Mutating a minibinder against a PAS domain-containing protein

Target, a PAS domain-containing protein from Hyphomicrobiales: MKNRTTRELYDYWQRIRGDRPAPERSEIEPADIRTLLADTFILEVVSRTDYRFRLAGTRICAAYGREMKGKEFLSFWQGKDREAVASLLAAIHEDAAAAVLGMVGRSDHGRELAFECLLLPISQPGQGYCRVLGCLVPADDPYWIGIHPIMTQTISSLRLIWPDERPFRIGLSEDEKAQTPRPGNAGLVHSMRRRVAHLVVYDGGKS

Starting binder, 73 residues: MSIFKRITRILKLIEIIFDKMGVPKELFEELAKLAKKEKEFEVEIFIKKNKLRIKLRSTGKEYEFIFNNLKIN

Here is the predicted structure of the unmutated complex.
Amino acid sequence: MKNRTTRELYDYWQRIRGDRPAPERSEIEPADIRTLLADTFILEVVSRTDYRFRLAGTRICAAYGREMKGKEFLSFWQGKDREAVASLLAAIHEDAAAAVLGMVGRSDHGRELAFECLLLPISQPGQGYCRVLGCLVPADDPYWIGIHPIMTQTISSLRLIWPDERPFRIGLSEDEKAQTPRPGNAGLVHSMRRRVAHLVVYDGGKS
Amino acid sequence: MSIFKRITRILKLIEIIFDKMGVPKELFEELAKLAKKEKEFEVEIFIKKNKLRIKLRSTGKEYEFIFNNLKIN
Repeated sequence: MKNRTTRELYDYWQRIRGDRPAPERSEIEPADIRTLLADTFILEVVSRTDYRFRLAGTRICAAYGREMKGKEFLSFWQGKDREAVASLLAAIHEDAAAAVLGMVGRSDHGRELAFECLLLPISQPGQGYCRVLGCLVPADDPYWIGIHPIMTQTISSLRLIWPDERPFRIGLSEDEKAQTPRPGNAGLVHSMRRRVAHLVVYDGGKS
Repeated sequence: MSIFKRITRILKLIEIIFDKMGVPKELFEELAKLAKKEKEFEVEIFIKKNKLRIKLRSTGKEYEFIFNNLKIN
């Protein structure tokens, strides 16, 4: 999984904002991120439930087979996925959180592609965190990308990053210490093998 | 900006995702009690792996919650 664009965009954004929760829109210089622009986008916060593309890079438009400008970001999500993305965007817009989404897109010919999406708050004077700077990066470069548009998408993972956080890893985390379930007698205990100081495992029961 | 506001935000996100994953409401309620006690934490959710990772900001300790035998949504 390639996330170089994600790391570079986050590092740029982190450098510009410094100790502030977010940089101002005027501080974002396209020339400083020229190599990232094809995978970047900007959303305008119209309301708590309405986030519209102001700009979208050419690779993003090609992946969806259309111009993204003016489209509403939440309209690309359905059901509980839409609710979760709306909650993330609310944290970005209201609390200056950053977010990373892992997602899987499905093309019009039924093939899937994993993407990593970064979402970062941007402020403007007197308007709070009224923009979102992001990138949408495919995990692979299949022959059909740009030919068969992505029609639907679902969330595979998500992470919130608070403004005072200095995360060691920006891209999607791998499950480096996944527990292998073992047969056991105490349901919670047998599922709690993994130790990172305090591991809590819940077995939802069975019949 | 307050710690309470962050906890509320995180719990809302977890609640939505737990409902999608079929995690029992009782477990969400137990997690909410822990979150209110721990003040500040970071969260990462792996939906395909039925896993929630929490890192306590105060101690740097990490917790992984793994959910088995979940109901179909």

The binder's first helix lay across a hydrophobic patch of the target (Ala84, Leu88, Leu158, Leu160, Trp162) bordered by charged residues (Lys80, Asp81, Glu94, Asp95, Asp164). Its first strand paired with target Ser156 and Leu158, and its third with target Val200 and Tyr202. Structures and outcomes alike were computed rather than measured, so every verdict on binding is a prediction.

1. Val43→Ile scored level with the starting design and was not kept. Both side chains, in the first strand, only grazed target Arg159 and Leu160. The binder shifted, but the extra methyl group apparently found little to fill.

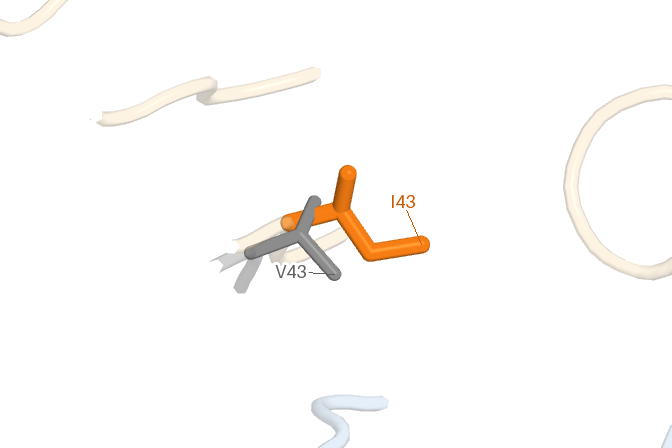
Val43→Ile, with the old side chain gray and the new one orange; target residues, blue in other close-ups, are too distant to be drawn. Here and below, any dashes link polar atoms that lie close in one sampled model; some don't hold up in repeat predictions, and the text doesn't count them.

2. Leu13→Tyr/Val43→Met/Glu64→Trp was a poorer predicted binder than the start. In the first helix, Leu13 had nestled among target Ala84, Leu88, Leu158 and Leu160. Tyrosine instead hydrogen-bonded to target Glu94 and Asp95 in a shifted pose, and binder Lys5 and Arg6 lost salt bridges. Met43 made little contact, while Trp64 met target Pro181 and gave up backbone pairing with Val200. Leaving the hydrophobic patch was plausibly costly, though no mutation was isolated.

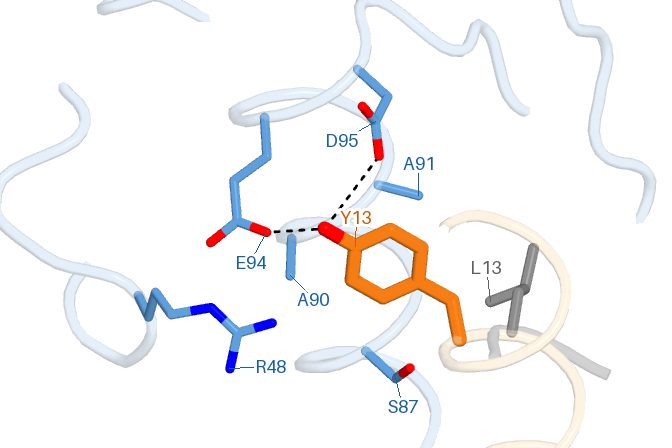
Leu13→Tyr near target Ser87, Ala90, Ala91, Glu94 and Asp95, with the old binder laid onto the new pose.

3. Leu13→Phe decreased predicted affinity. The ring kept contact with target Leu88 and Leu158 but lost Ala84 and Leu160, and binder Lys5 parted from target Asp95. Since phenylalanine is also hydrophobic, the patch probably favored leucine for its size and shape.

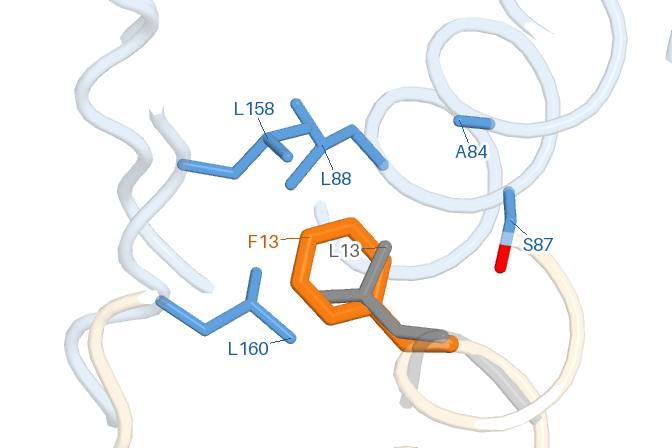
Leu13→Phe among target Ala84, Ser87, Leu88, Leu158 and Leu160.

4. Ile16→Ser scored far below the start, which remained the best design so far. Ile16, one helical turn beyond Leu13, had rested against target Lys80, Glu83 and Ala84. The variant could not be placed reliably on the target, perhaps because a small polar side chain could not cover the nonpolar parts of those residues.

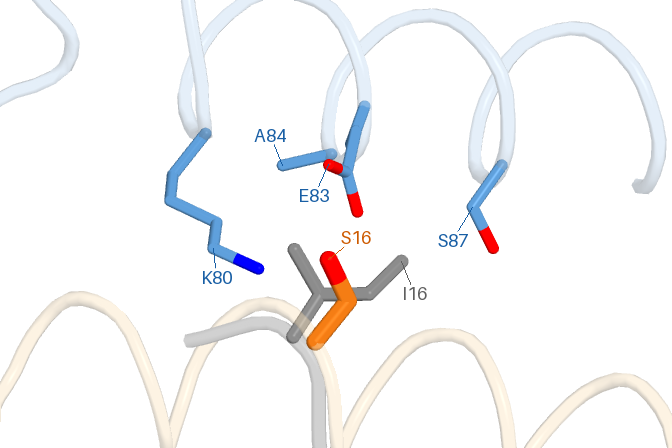
Ile16→Ser, overlaid on the earlier pose, beside target Lys80, Glu83, Ala84 and Ser87.

5. Lys5→Arg/Leu27→Lys/Phe67→Tyr was predicted to bind far better and became the best design so far. In the first helix, Lys5 had formed a salt bridge with target Asp95; arginine, with its broad guanidinium group, engaged Glu94 as well. Positions 27 (second helix) and 67 (third strand) lost steady contact with target Tyr202. As the pose shifted, binder Arg9 gained a hydrogen bond to the backbone of target Ala90, and binder Phe46 met target Ser157. The added salt bridge may have helped, but the gain belonged to the three mutations together.

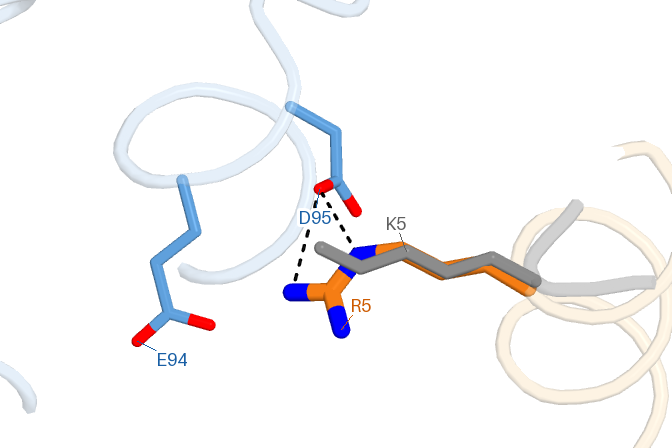
Lys5→Arg beside target Glu94 and Asp95.

6. Lys20→Gln, made on this new background, sharply decreased predicted affinity. Glutamine still touched target Lys80 from the first helix but lacked lysine's salt bridge to target Asp81, and binder Asp19 also lost its packing against Lys80. The positive charge seemed to anchor this end of the helix.

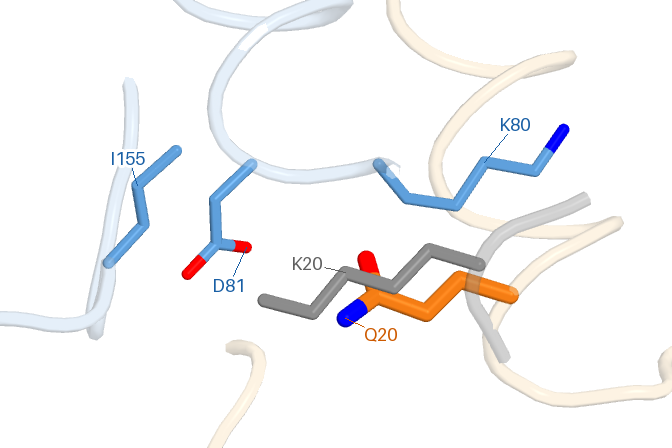
Lys20→Gln with target Lys80, Asp81 and Ile155.

7. Arg9→Pro was a far poorer predicted binder. Arg9 had lain against target Ala90, Ala91 and Trp162 and formed salt bridges with Glu94 and Asp95. No dependable pose emerged for the variant. Proline cannot supply those salt bridges and, lacking a backbone NH, probably also disrupted the first helix.

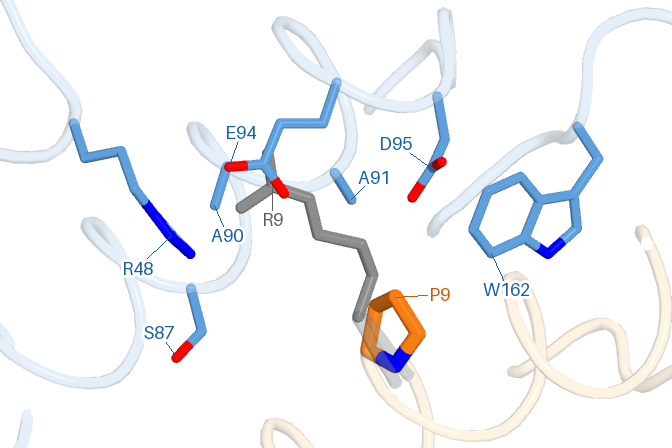
Arg9→Pro near target Ala90, Ala91, Glu94, Asp95 and Trp162.

8. Arg9→Glu/Glu44→Ile/Phe65→Gln left predicted affinity about unchanged and was set aside. Glu9 faced the like charges of target Glu94 and Asp95, Ile44 touched target Arg159 without the former salt bridge, and position 65 moved from target Leu199 to Val200. New contacts may have compensated: binder Pro24 and Lys27 reached target Tyr202, and binder Val43 paired with the backbone of target Leu160. Tolerance of glutamate, at least in this combination, suggested that proline had harmed more than charge pairing.

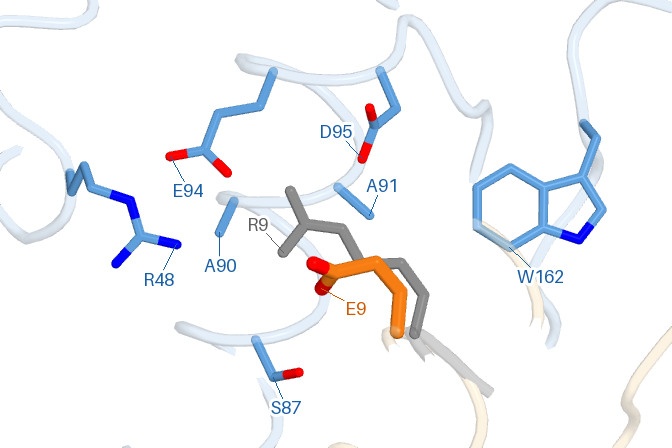
Arg9→Glu near target Ala90, Ala91, Glu94, Asp95 and Trp162.

9. Ile17→Leu scored about the same as the best design so far and was not adopted. Isoleucine had pressed against target Leu158 from the first helix, whereas leucine only brushed it and Ala84. Looser hydrophobic contact appeared tolerable here.

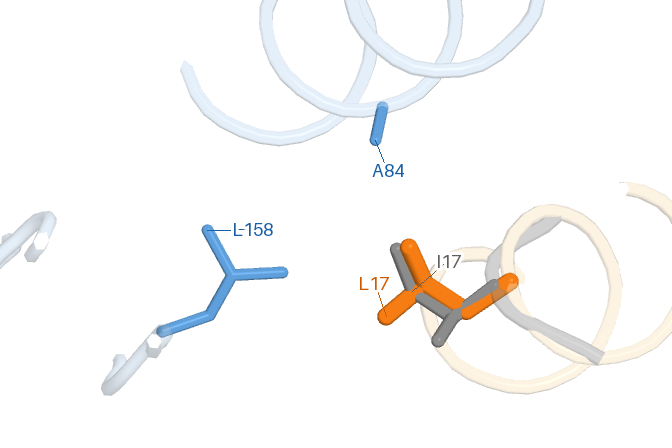
Ile17→Leu with target Ala84 and Leu158.

10. Ile66→Arg was predicted to bind worse. In the best design so far, this third-strand residue only skimmed target Arg195, and arginine made similarly faint contact with target Val201 after the binder shifted. These contacts did not explain the loss.

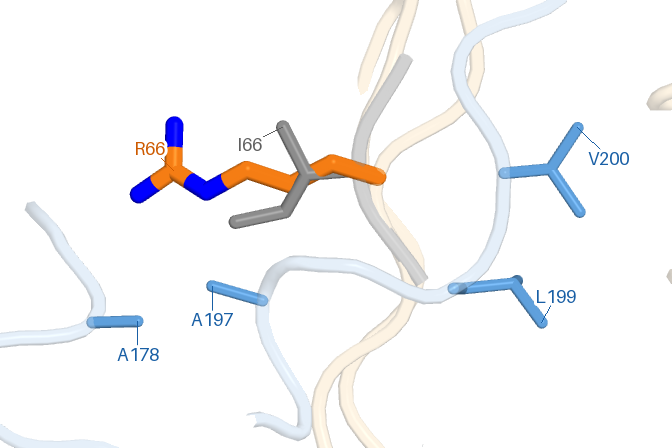
Ile66→Arg near target Ala178, Ala197, Leu199 and Val200, with the old binder laid onto the new pose.

11. Arg5→Pro/Asp19→Asn/Glu62→Asp made no clear difference to predicted binding and was dropped. Position 5 lost its salt bridges to target Glu94 and Asp95, and position 19 its bridge to target Lys80. In possible compensation, backbone hydrogen bonds joined binder Asp62 to target Ala197 and binder Val43 to target Leu160. Proline may also have been easier to accommodate near the start of the helix than at position 9.

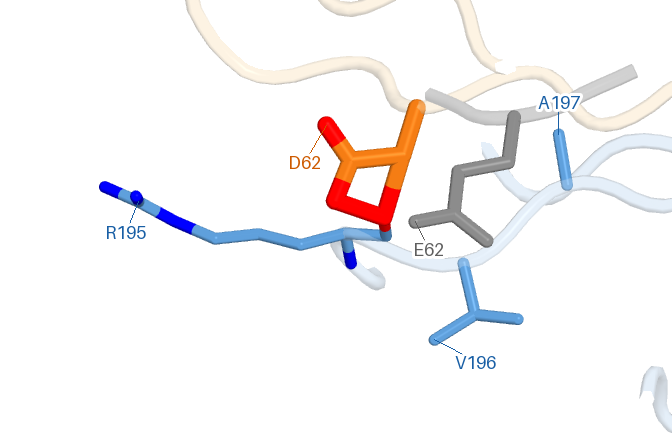
Glu62→Asp near target Arg195, Val196 and Ala197, with the old binder laid onto the new pose.

12. Glu42→Lys/Phe46→Tyr/Ile66→Met scored on a par with the best design so far and was not kept. In the first strand, Lys42 replaced a like-charge encounter with target Glu165 by a salt bridge, and Tyr46 preserved contact with target Ser157. Met66 lightly touched target His198, Leu199 and Val200. Better charge matching brought no net gain in this combination.

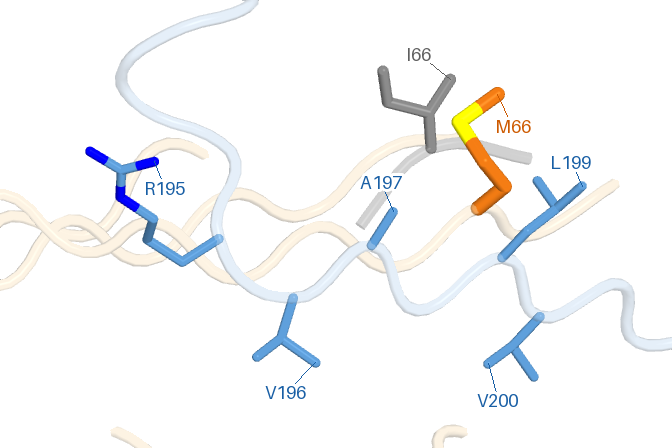
Ile66→Met beside target Arg195, Val196, Ala197, Leu199 and Val200.

13. With Glu62→Lys, predicted affinity held steady, and the mutation was left behind. The third-strand glutamate had scarcely reached target Gln179, and lysine found no lasting partner, so the sign of the charge seemed unimportant.

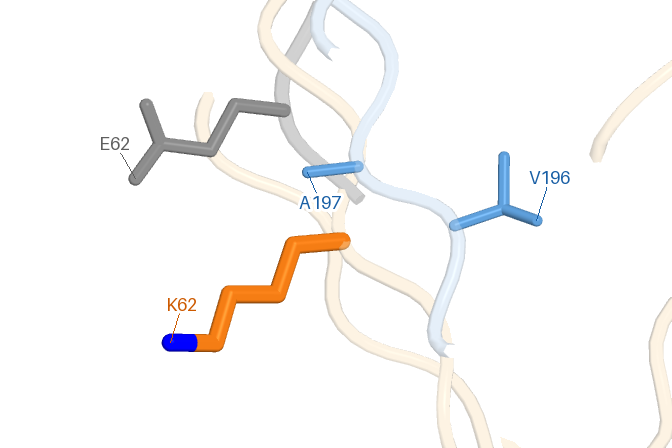
Glu62→Lys near target Val196 and Ala197, with the old binder laid onto the new pose.

14. Arg6→Leu/Leu13→Trp/Ile66→Asp scored far below the best design so far. Arg6 had contacted target Trp162 and Asp164, Leu13 had sat against target Ala84 and Leu158, and Ile66 had made only marginal contact. The variant's placement was too uncertain to interpret. The result agreed with the earlier aromatic replacements at position 13, although either of the other mutations could have contributed.

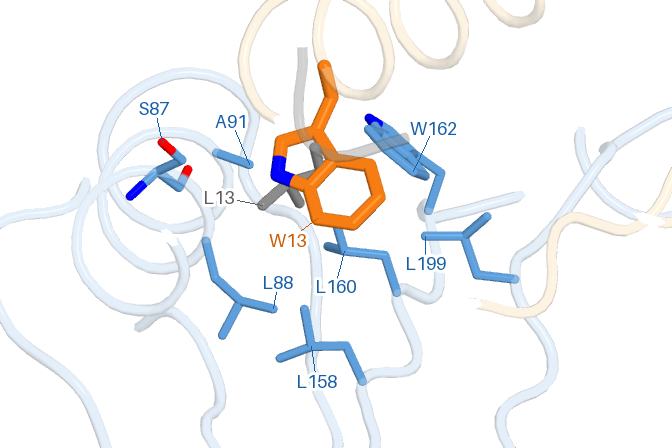
Leu13→Trp among target Leu88, Ala91, Leu158, Leu160 and Trp162.

15. Glu64→Asn was predicted to bind about equally well and was not retained. Glutamate had only grazed target Met192 from the third strand, and asparagine made no steady contact. There was apparently little to lose here in this pose.

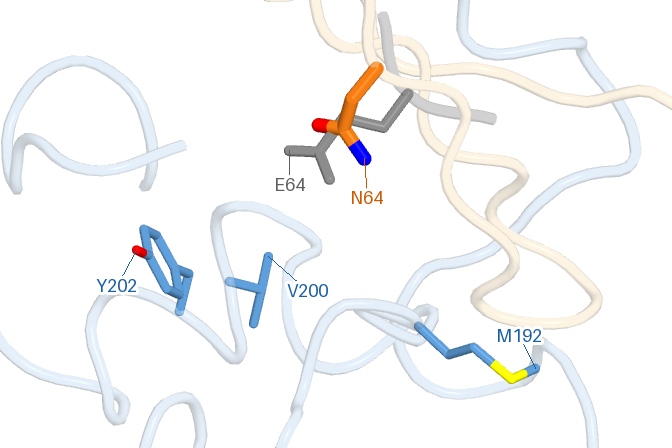
Glu64→Asn with target Met192, Val200 and Tyr202.

16. Glu62→Ile increased predicted affinity and was carried forward. Where glutamate had scarcely touched target Gln179, Ile62 formed backbone hydrogen bonds with target Arg195 and Ala197. The shifted pose also brought binder Pro24 and Lys27 against target Tyr202, and binder Leu34 against target His198. Because the bonds came from the main chain, the side chain probably acted indirectly. β-Branched isoleucine favors a strand conformation more than glutamate, aspartate or lysine does, and may have steadied the pairing.

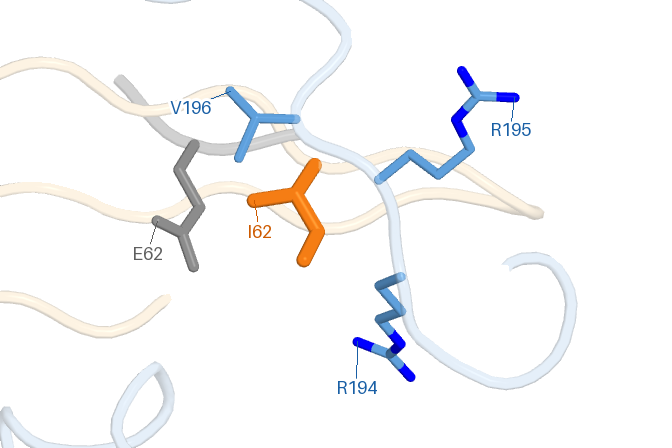
Glu62→Ile near target Arg194, Arg195 and Val196, with the old binder laid onto the new pose.

17. Glu64→Phe scored level with design 16, which stayed the best design so far. Glu64 now lay against target Leu199 and paired with the backbone of His198 and Val200. Phenylalanine preserved these interactions and added contact with target Gln179 and Pro181. Losses elsewhere, including binder Arg9's hydrogen bond to target Ala90, may have offset the addition.

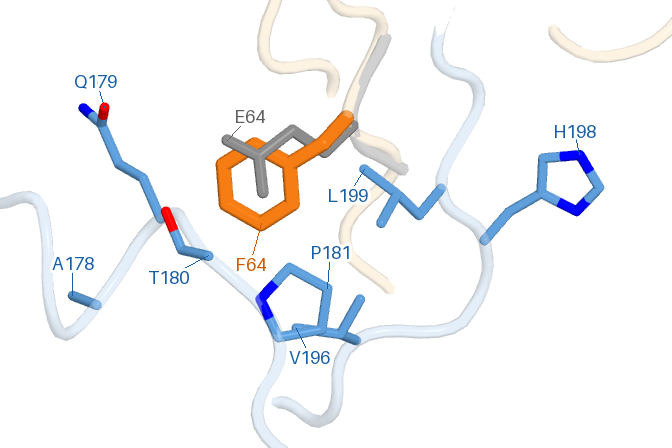
Glu64→Phe beside target Gln179, Pro181, His198 and Leu199.

18. Ile10→Val/Pro24→Ser/Lys48→Glu was a poorer predicted binder. In the first helix, the shorter Val10 hardly reached target Trp162, against which isoleucine had rested. Loop residue 24 lost target Tyr202, and charge reversal at first-strand position 48 removed a salt bridge to target Glu174. Each mutation weakened a contact, so none could be blamed alone.

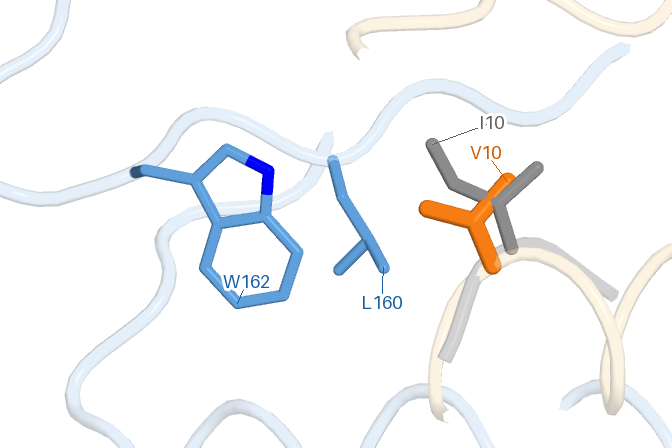
Ile10→Val near target Leu160 and Trp162, with the old binder laid onto the new pose.

The best design overall was design 16, carrying Lys5→Arg/Leu27→Lys/Glu62→Ile/Phe67→Tyr. It scored far above the start, and its interface was modeled with confidence.

Final binder: MSIFRRITRILKLIEIIFDKMGVPKEKFEELAKLAKKEKEFEVEIFIKKNKLRIKLRSTGKIYEFIYNNLKIN

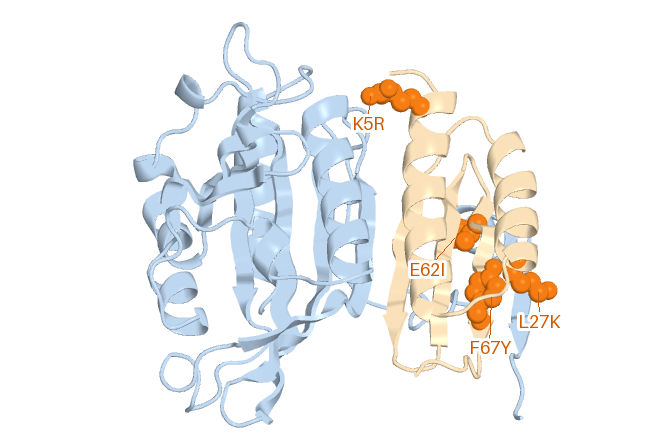
The final complex, with the target pale blue, the binder pale orange and side chains that differ from the start as orange spheres.

Against this target, the predictions favored a binder helix with an aliphatic center and positive flanks. Leu13 and Ile16 covered the surface around target Ala84, supported by Ile17 at target Leu158 and Ile10 at target Trp162. Lys20 paired with target Asp81, and Arg5, Arg6 and Arg9 faced target Glu94, Asp95 and Asp164, although Arg5 and Arg9 were each replaceable in one combination. The predictions also favored backbone pairing along two binder strands: Ile45 and Ile47 with target Leu158 and Ser156, and positions 62 to 68 with the target stretch from Arg195 to Gly204. There, position 62 did best with a strand-forming isoleucine, whereas position 64 accepted polar and aromatic side chains. The changes to avoid, as modeled, were aromatic rings at binder position 13, serine at 16, loss of the positive charge at 20, proline at 9, and arginine, or possibly any charge, at 66.